# Working on a nanobody's interface with a Maf family protein

The starting design is a 116-residue nanobody that rests against a Maf family protein from Pseudomonadota, using all three CDR loops and part of its framework.

Target sequence: MSKEKLVLASKSAARRAMLENAGVAFEVRVAGVDEDAIKARSRDLDAAALAVRLAEAKALAVSRDDEAAWVLGSDQTLAFDGGLISKAKTLEAARGRLKSMRGKTHHLHSGAALAVKGQVVWSGVDTVQMRMRDFSEAFL

Starting nanobody: QVQLQESGGGLVQAGGSLRLSCVASGRSVSDDLMVWFRQAPGKERKFVAAIHYTTTYYAESVKGRFTISRDNAKNTVHLQMNSLKPEDTAVYYCHSVDLRVMDFYWGKGTQVTVSS

Computed backbone of the complex, before any changes:
Amino acid sequence: MSKEKLVLASKSAARRAMLENAGVAFEVRVAGVDEDAIKARSRDLDAAALAVRLAEAKALAVSRDDEAAWVLGSDQTLAFDGGLISKAKTLEAARGRLKSMRGKTHHLHSGAALAVKGQVVWSGVDTVQMRMRDFSEAFL
Amino acid sequence: QVQLQESGGGLVQAGGSLRLSCVASGRSVSDDLMVWFRQAPGKERKFVAAIHYTTTYYAESVKGRFTISRDNAKNTVHLQMNSLKPEDTAVYYCHSVDLRVMDFYWGKGTQVTVSS
């Protein structure tokens, strides 16, 4: 039987480190995914489900072009007061967002998906509760 | 270090049923993603079904006909195959993925032959 080829379809430093620490052989390859279009089509999803949808899209985009590989996709979303939080685009917007979140609870949802031969064969989400200090390193 | 052994294959008439089993040894696979693939002669392996805990995934071609399940007490995964078609003829492989470290293990396969 052929050895399994693993491709990580994510720029995530944390996911790369996890695989490297486990001694897993893998390649990194990221295909263009229009995340804003996915979010626009997925307004009925909560933040956790959206993280999974984005992870699936990233895994599928690579898997469709490499039928020999298992493709691990991942993405993250941040929730505050039950609402999705977008990444800040300016330093001033980032500072304003951090001020409004100070001392309050946030949730970081890490979506992951595994695809092979252009099909998602697994997906999942892990959610961590964050306070202001923990949040700024993971997101900003 | 997981060893996987499939069983339950055989010859069956179209419209019939078979139940495949995959017994794991070496460690518990209750936390693993368990997958069935199939390979027809001269074709690439194709995804059939997967289970992780209670969540199941199916290829479109088998939805409504096949059911994947697990029995963690016996370290076993099953594939119930109903309404079988000649197109289902293949070697069926059990596959185990340790999602924490992305380790992959394959069984040796069991032949399913569906006659017209």

Numbering runs sequentially along each chain, without an antibody scheme. All structures and outcomes here are computed predictions about the interface, and none has been tested experimentally.

Two tryptophans on the target's strands gather many of the contacts. Target Trp122 meets binder Leu33, His52, Tyr57 and Leu99, while target Trp70 meets binder Phe37, His95, Val97 and Phe104. In the binder's CDR3, Met102 lies against a hydrophobic patch formed by target Leu6, Val24 and Leu114. Each trial makes one or more replacements in the running best, which is initially this design.

## Trial 1: Y57Q/H95V/R100I/F104W

The model estimates that Y57Q/H95V/R100I/F104W greatly diminishes binding. Binder Tyr57 had packed against target Trp122, and binder His95 and Phe104 against target Trp70. The variant cannot be placed reliably. Disturbing both tryptophan sites may be the cause, but no single replacement can be blamed.

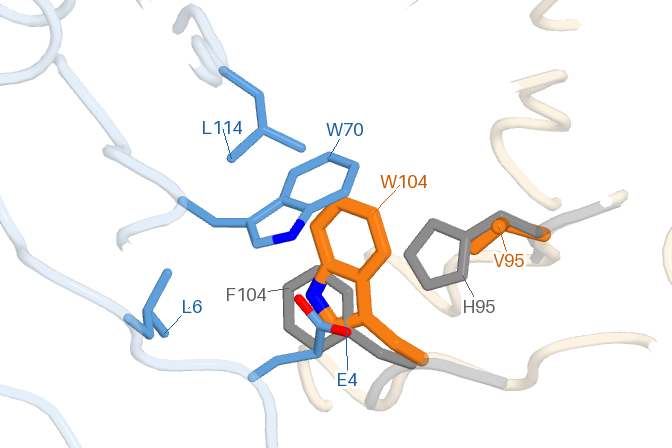
F104W and H95V are overlaid on the earlier pose near target Glu4, Leu6, Trp70 and Leu114, with old side chains gray, new ones orange and target residues blue. Each close-up shows one of several predicted models, with close polar atoms joined by dashes; the text counts only contacts that most of the models share.

## Trial 2: L33Y/R100L

With L33Y/R100L, predicted affinity falls sharply, and no dependable pose emerges. Binder Leu33, in CDR1, had rested on target Trp122, whereas binder Arg100 had no steady partner. Crowding by the larger tyrosine is plausible, though the two replacements are not separated here.

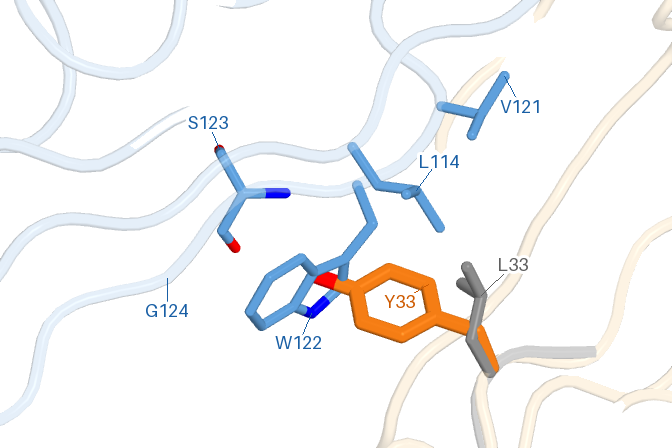
L33Y is overlaid on the earlier pose near target Leu114, Val121 and Trp122.

## Trial 3: A50T/Y57F/R100G/F104E

Put simply, A50T/Y57F/R100G/F104E is expected to make the nanobody stick far less tightly. Its position on the target becomes uncertain. Binder Phe104 had packed against target Glu4 and Trp70, so glutamate there could both lose ring packing and repel Glu4. The other replacements may contribute too.

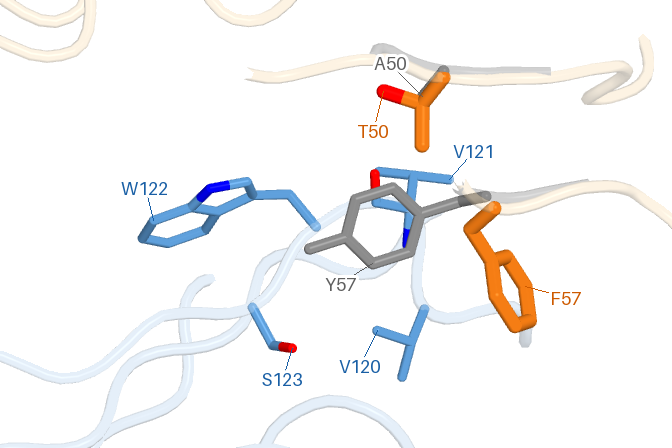
Y57F and A50T are overlaid on the earlier pose beside target Val120 through Ser123.

## Trial 4: F104H

Applied to the running best, F104H strongly disfavors binding in the model. This CDR3 replacement alone leaves the complex without a convincing arrangement. Histidine is smaller and more polar than phenylalanine, so the starting design may depend on the greasier ring against target Trp70 and Glu4.

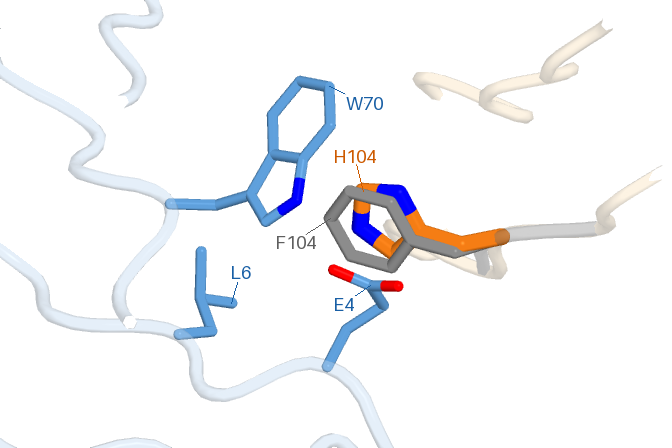
F104H is overlaid on the earlier pose near target Glu4, Leu6 and Trp70.

## Trial 5: H52L/F104H

The model estimates that H52L/F104H weakens binding severely. Binder His52, in CDR2, had packed against target Trp122 and made a hydrogen bond to it that a leucine side chain cannot supply. No reliable pose remains, but F104H alone has that effect, so the cost of H52L is unknown.

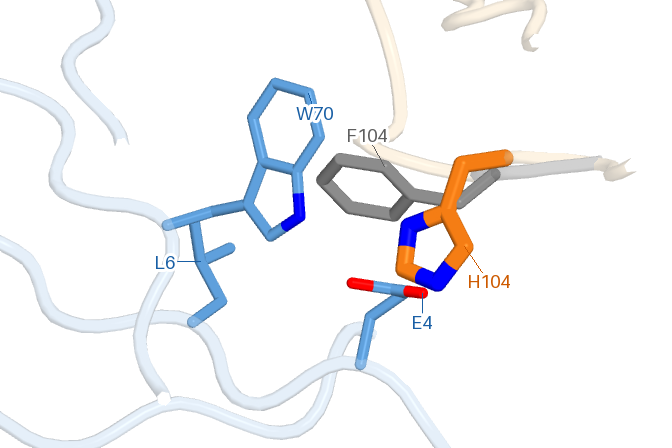
F104H is superimposed on the earlier pose beside target Glu4, Leu6 and Trp70.

## Trial 6: L33T/Y57I/R100Y/F104G

With L33T/Y57I/R100Y/F104G, computed affinity drops steeply. Two binder side chains that lay against target Trp122 shrink, and glycine removes the ring that met target Trp70. The combined loss of packing could explain why the variant finds no clear placement.

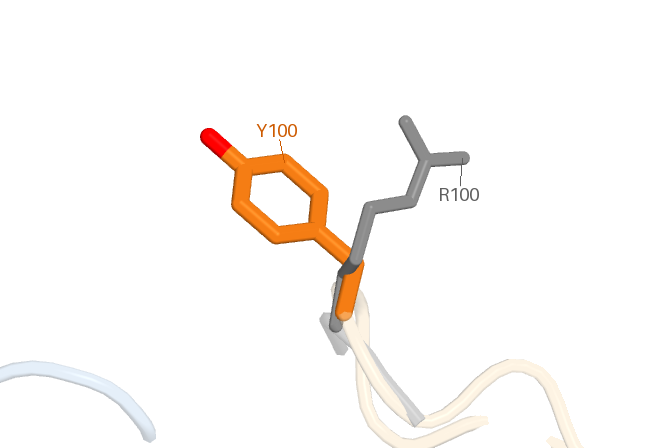
R100Y is overlaid on the earlier pose, with no target residue close enough to draw.

## Trial 7: Y57R

Y57R is predicted to make the nanobody stick more tightly, and the variant becomes the running best. The binder's tyrosine had packed against target Val121 and Trp122 and hydrogen-bonded to the backbone of Ser123. Arginine keeps that packing and a hydrogen bond to Ser123, then adds contact with target Val120 and a salt bridge to target Glu56.

Arginine seems suited to both jobs here: its long hydrocarbon stem can lie along the strand while its charged tip reaches an acidic residue on a helix.

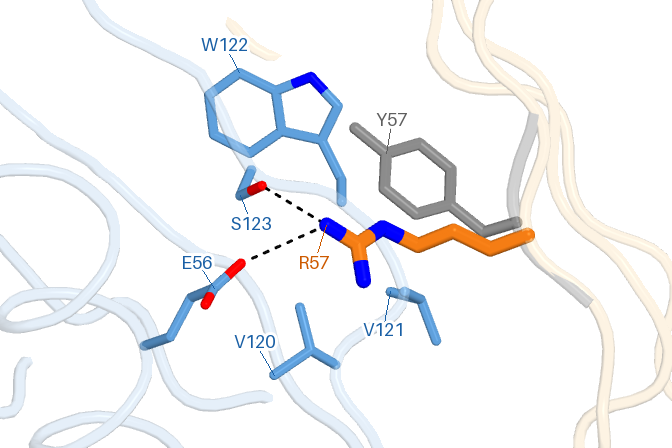
Y57R is shown with target Glu56 and Val120 through Ser123.

## Trial 8: R100K/Y105N

Applied to the running best, R100K/Y105N favors predicted binding, and both replacements are carried forward. Binder Arg100 had grazed target Met18, and lysine grazes target Ala22, while binder position 105 has no steady contact either way. Elsewhere, binder Ala50 gains packing against target Val121, and binder Val101 and Met102 lose theirs against target Ala22 and Leu19, respectively. These shifts do not clearly explain the gain.

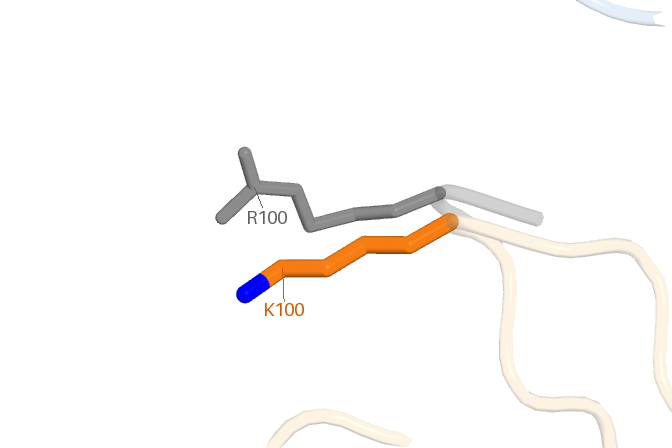
R100K is shown with no target residue near enough to draw.

## Trial 9: R57Y

The model estimates that R57Y greatly diminishes binding, so arginine stays. The restored tyrosine still meets target Val121, Trp122 and Ser123, but the Glu56 salt bridge and Val120 contact disappear, as does binder Ala50's packing against target Val121. This reversal supports the idea that arginine's reach and charge matter.

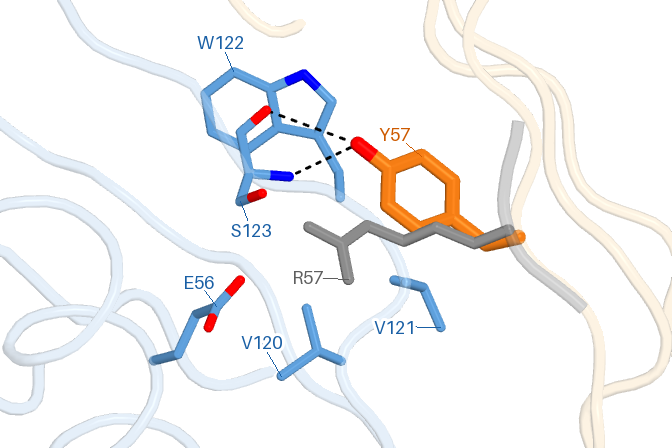
R57Y is shown with target Glu56 and Val120 through Ser123.

## Trial 10: D32Y/V101T

With D32Y/V101T, predicted affinity stays about where it was, and the running best is unchanged. Binder position 32 has no steady partner before or after, and position 101 only brushes target Val24 as either valine or threonine. Both appear peripheral.

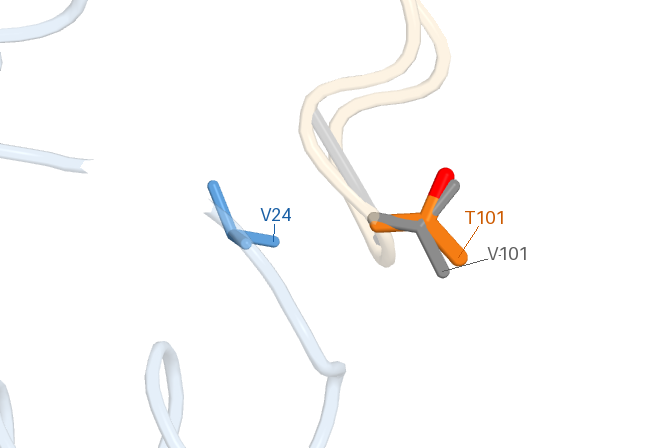
V101T is shown beside target Val24.

## Trial 11: V101T/M102F/D103E/F104H

Put simply, V101T/M102F/D103E/F104H tightens modelled binding, and all four replacements enter the running best. Binder Met102 had been packing against target Leu6 and Val24. Phenylalanine keeps both and also reaches target Leu19, Leu72 and Leu114, suggesting that its broad ring fills the hydrophobic patch more fully.

Binder Thr101 still brushes target Val24, position 103 loses its contact with target Met1, and binder His104 retains packing against target Glu4 and Trp70. F104H was very costly in the starting design, so its effect appears to depend on context. Binder Phe102 or Arg57 may compensate, but this trial cannot assign credit to any one replacement.

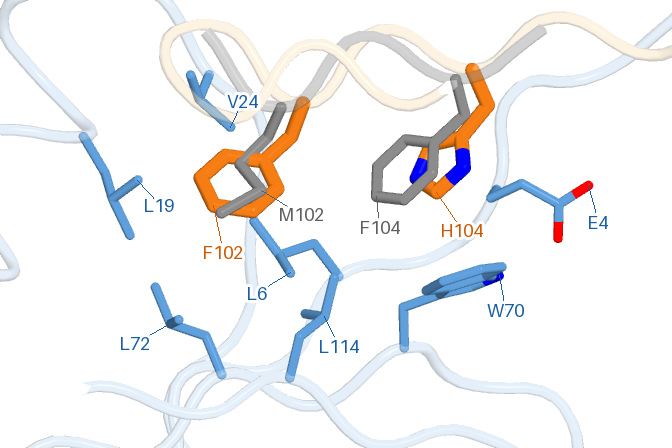
M102F and F104H are shown with target Glu4, Leu6, Leu19, Val24, Trp70, Leu72 and Leu114.

## Trial 12: L33F/H52F

Applied to the running best, L33F/H52F heavily disfavors computed binding and yields no trustworthy pose. Both original binder residues touched target Trp122. Two phenylalanines may crowd that tryptophan, and they also give up the histidine's ability to hydrogen-bond.

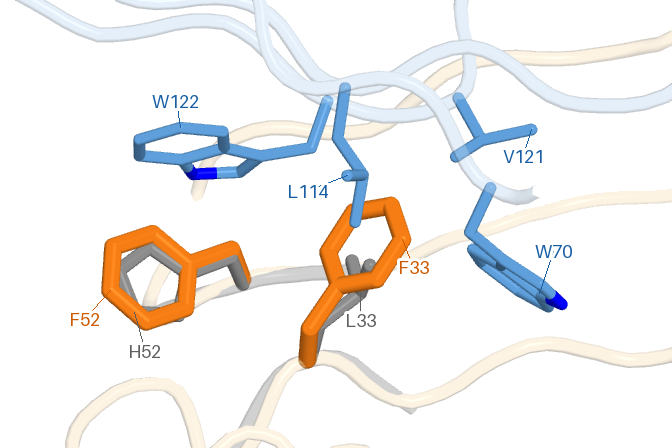
L33F and H52F are overlaid on the earlier pose near target Trp70, Leu114, Val121 and Trp122.

## Trial 13: R57G/A59R

The model estimates that R57G/A59R sharply reduces binding, leaving the pose unresolved. Glycine removes the binder side chain that bridged to target Glu56 and lay along the strand. Adding arginine at binder position 59, where alanine only skimmed target Gln119, does not appear to make up for it.

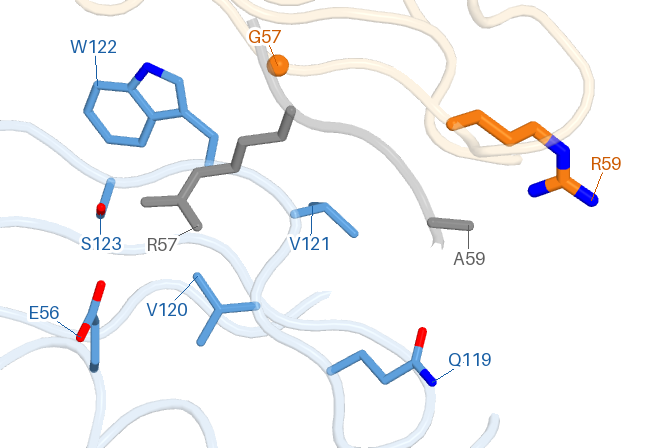
R57G and A59R are shown with target Glu56 and Gln119 through Ser123.

## Trial 14: L33W/R57A

With L33W/R57A, expected affinity plunges, and the nanobody has no settled position. Alanine cannot reach target Glu56 as binder Arg57 did, while tryptophan puts much more bulk beside target Trp122 than leucine did. Either could be responsible.

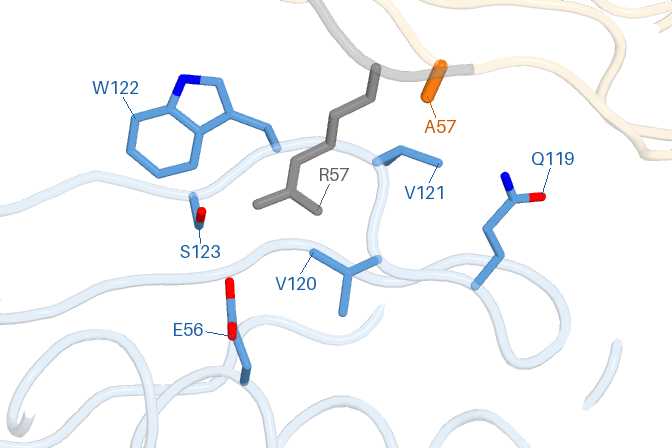
R57A is shown with target Glu56 and Gln119 through Ser123.

## Trial 15: L33T/R57A/T101V/F102M

L33T/R57A/T101V/F102M is predicted to make the nanobody hold on far less tightly. No credible pose remains to inspect. The replacements remove the charge paired with target Glu56, shorten a side chain on target Trp122 and withdraw the ring from the hydrophobic patch, so the damage may be shared.

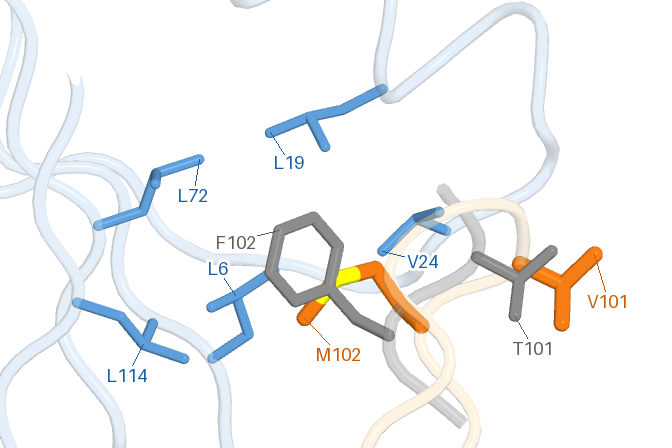
F102M and T101V are overlaid on the earlier pose near target Leu6, Leu19, Val24, Leu72 and Leu114.

## Trial 16: K100T

Applied to the running best, K100T disfavors predicted binding, so lysine stays. Both side chains make only glancing contact with target Ala22 and Val24, which leaves the decline unexplained. An effect on charge or CDR3 shape is possible.

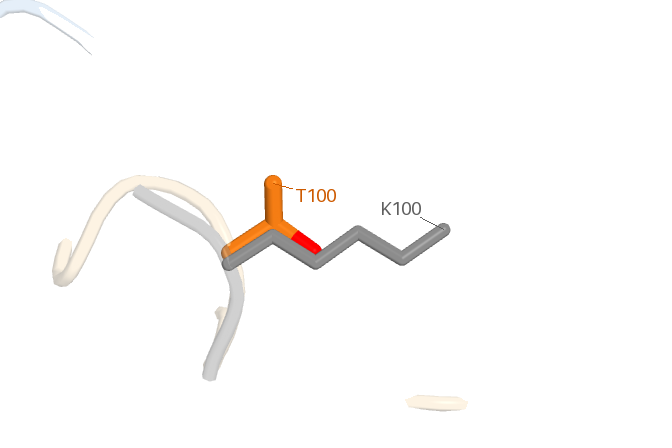
K100T is shown with no target residue close enough to draw.

## Trial 17: R57L/L99D

The model estimates that R57L/L99D greatly weakens binding, and it cannot place the variant with confidence. Leucine cannot replace binder Arg57's salt bridge to target Glu56. Aspartate at binder position 99 also puts a charge where leucine packed against target Trp122, probably a poor match for that ring.

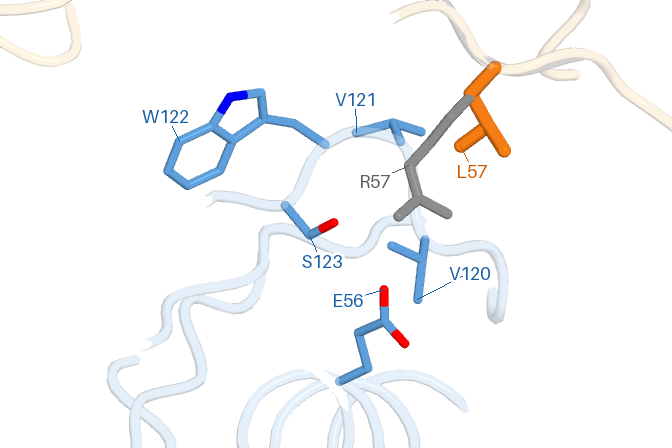
R57L is overlaid on the earlier pose near target Glu56 and Val120 through Ser123.

## Trial 18: R57Y/K100R/F102M/H104F

With R57Y/K100R/F102M/H104F, modelled affinity falls a long way, and the pose becomes uncertain. All four binder positions return to their starting residues. Giving up the salt bridge to target Glu56 and the ring in the hydrophobic patch is a likely explanation, and restoring binder Phe104 does not offset the loss.

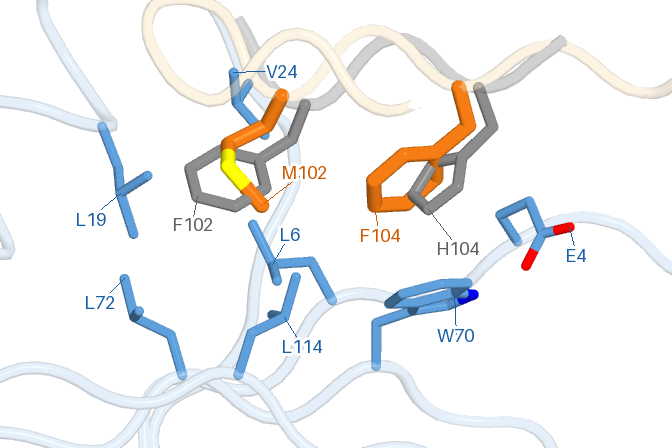
F102M and H104F are shown with target Glu4, Leu6, Leu19, Val24, Trp70, Leu72 and Leu114.

## The final design

The overall best comes from trial 11 and carries Y57R/R100K/V101T/M102F/D103E/F104H/Y105N. It is predicted to bind far better than the starting design, with a confidently modelled interface.

Final nanobody: QVQLQESGGGLVQAGGSLRLSCVASGRSVSDDLMVWFRQAPGKERKFVAAIHYTTTRYAESVKGRFTISRDNAKNTVHLQMNSLKPEDTAVYYCHSVDLKTFEHNWGKGTQVTVSS

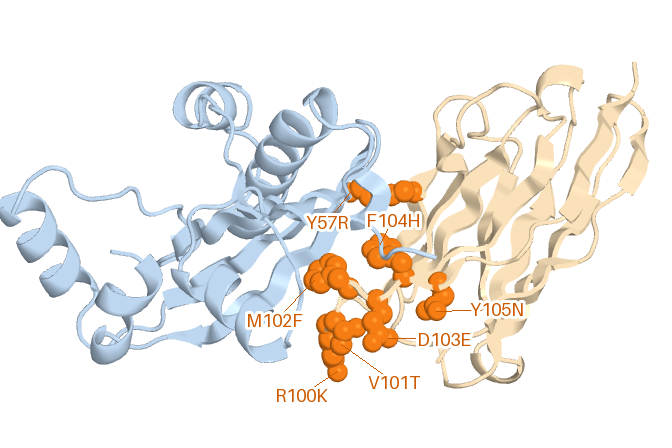
The whole final complex is shown with the target pale blue, the binder pale orange and side chains that differ from the start as orange spheres.

## What this target wants from a binder

The predictions most clearly favor arginine at binder position 57, where it packs along target Val120 to Trp122, hydrogen-bonds to Ser123 and pairs with Glu56. Single replacements in both directions support this. They also favor a design with phenylalanine at binder position 102, covering target Leu6, Leu19, Val24, Leu72 and Leu114, although that replacement is never tested alone.

Around target Trp122, the favored designs keep binder Leu33 and Leu99 as medium-sized hydrophobic partners and His52 as a hydrogen-bonding ring. Target Trp70 is met by binder Phe37, His95, Val97 and a ring at position 104, where histidine is tolerated only alongside other replacements. The framework contributes untested contacts too: binder Glu44 pairs with target Lys117, binder Phe47 lies against target Gln119 and Val121, and binder Trp106 hydrogen-bonds to target Glu4.

The predictions argue against giving up binder Arg57 or trading Lys100 for threonine. With less certainty, because these replacements come in groups, they also discourage aromatic bulk or threonine at binder position 33, acidic side chains against either target tryptophan, and removing the ring at binder position 104.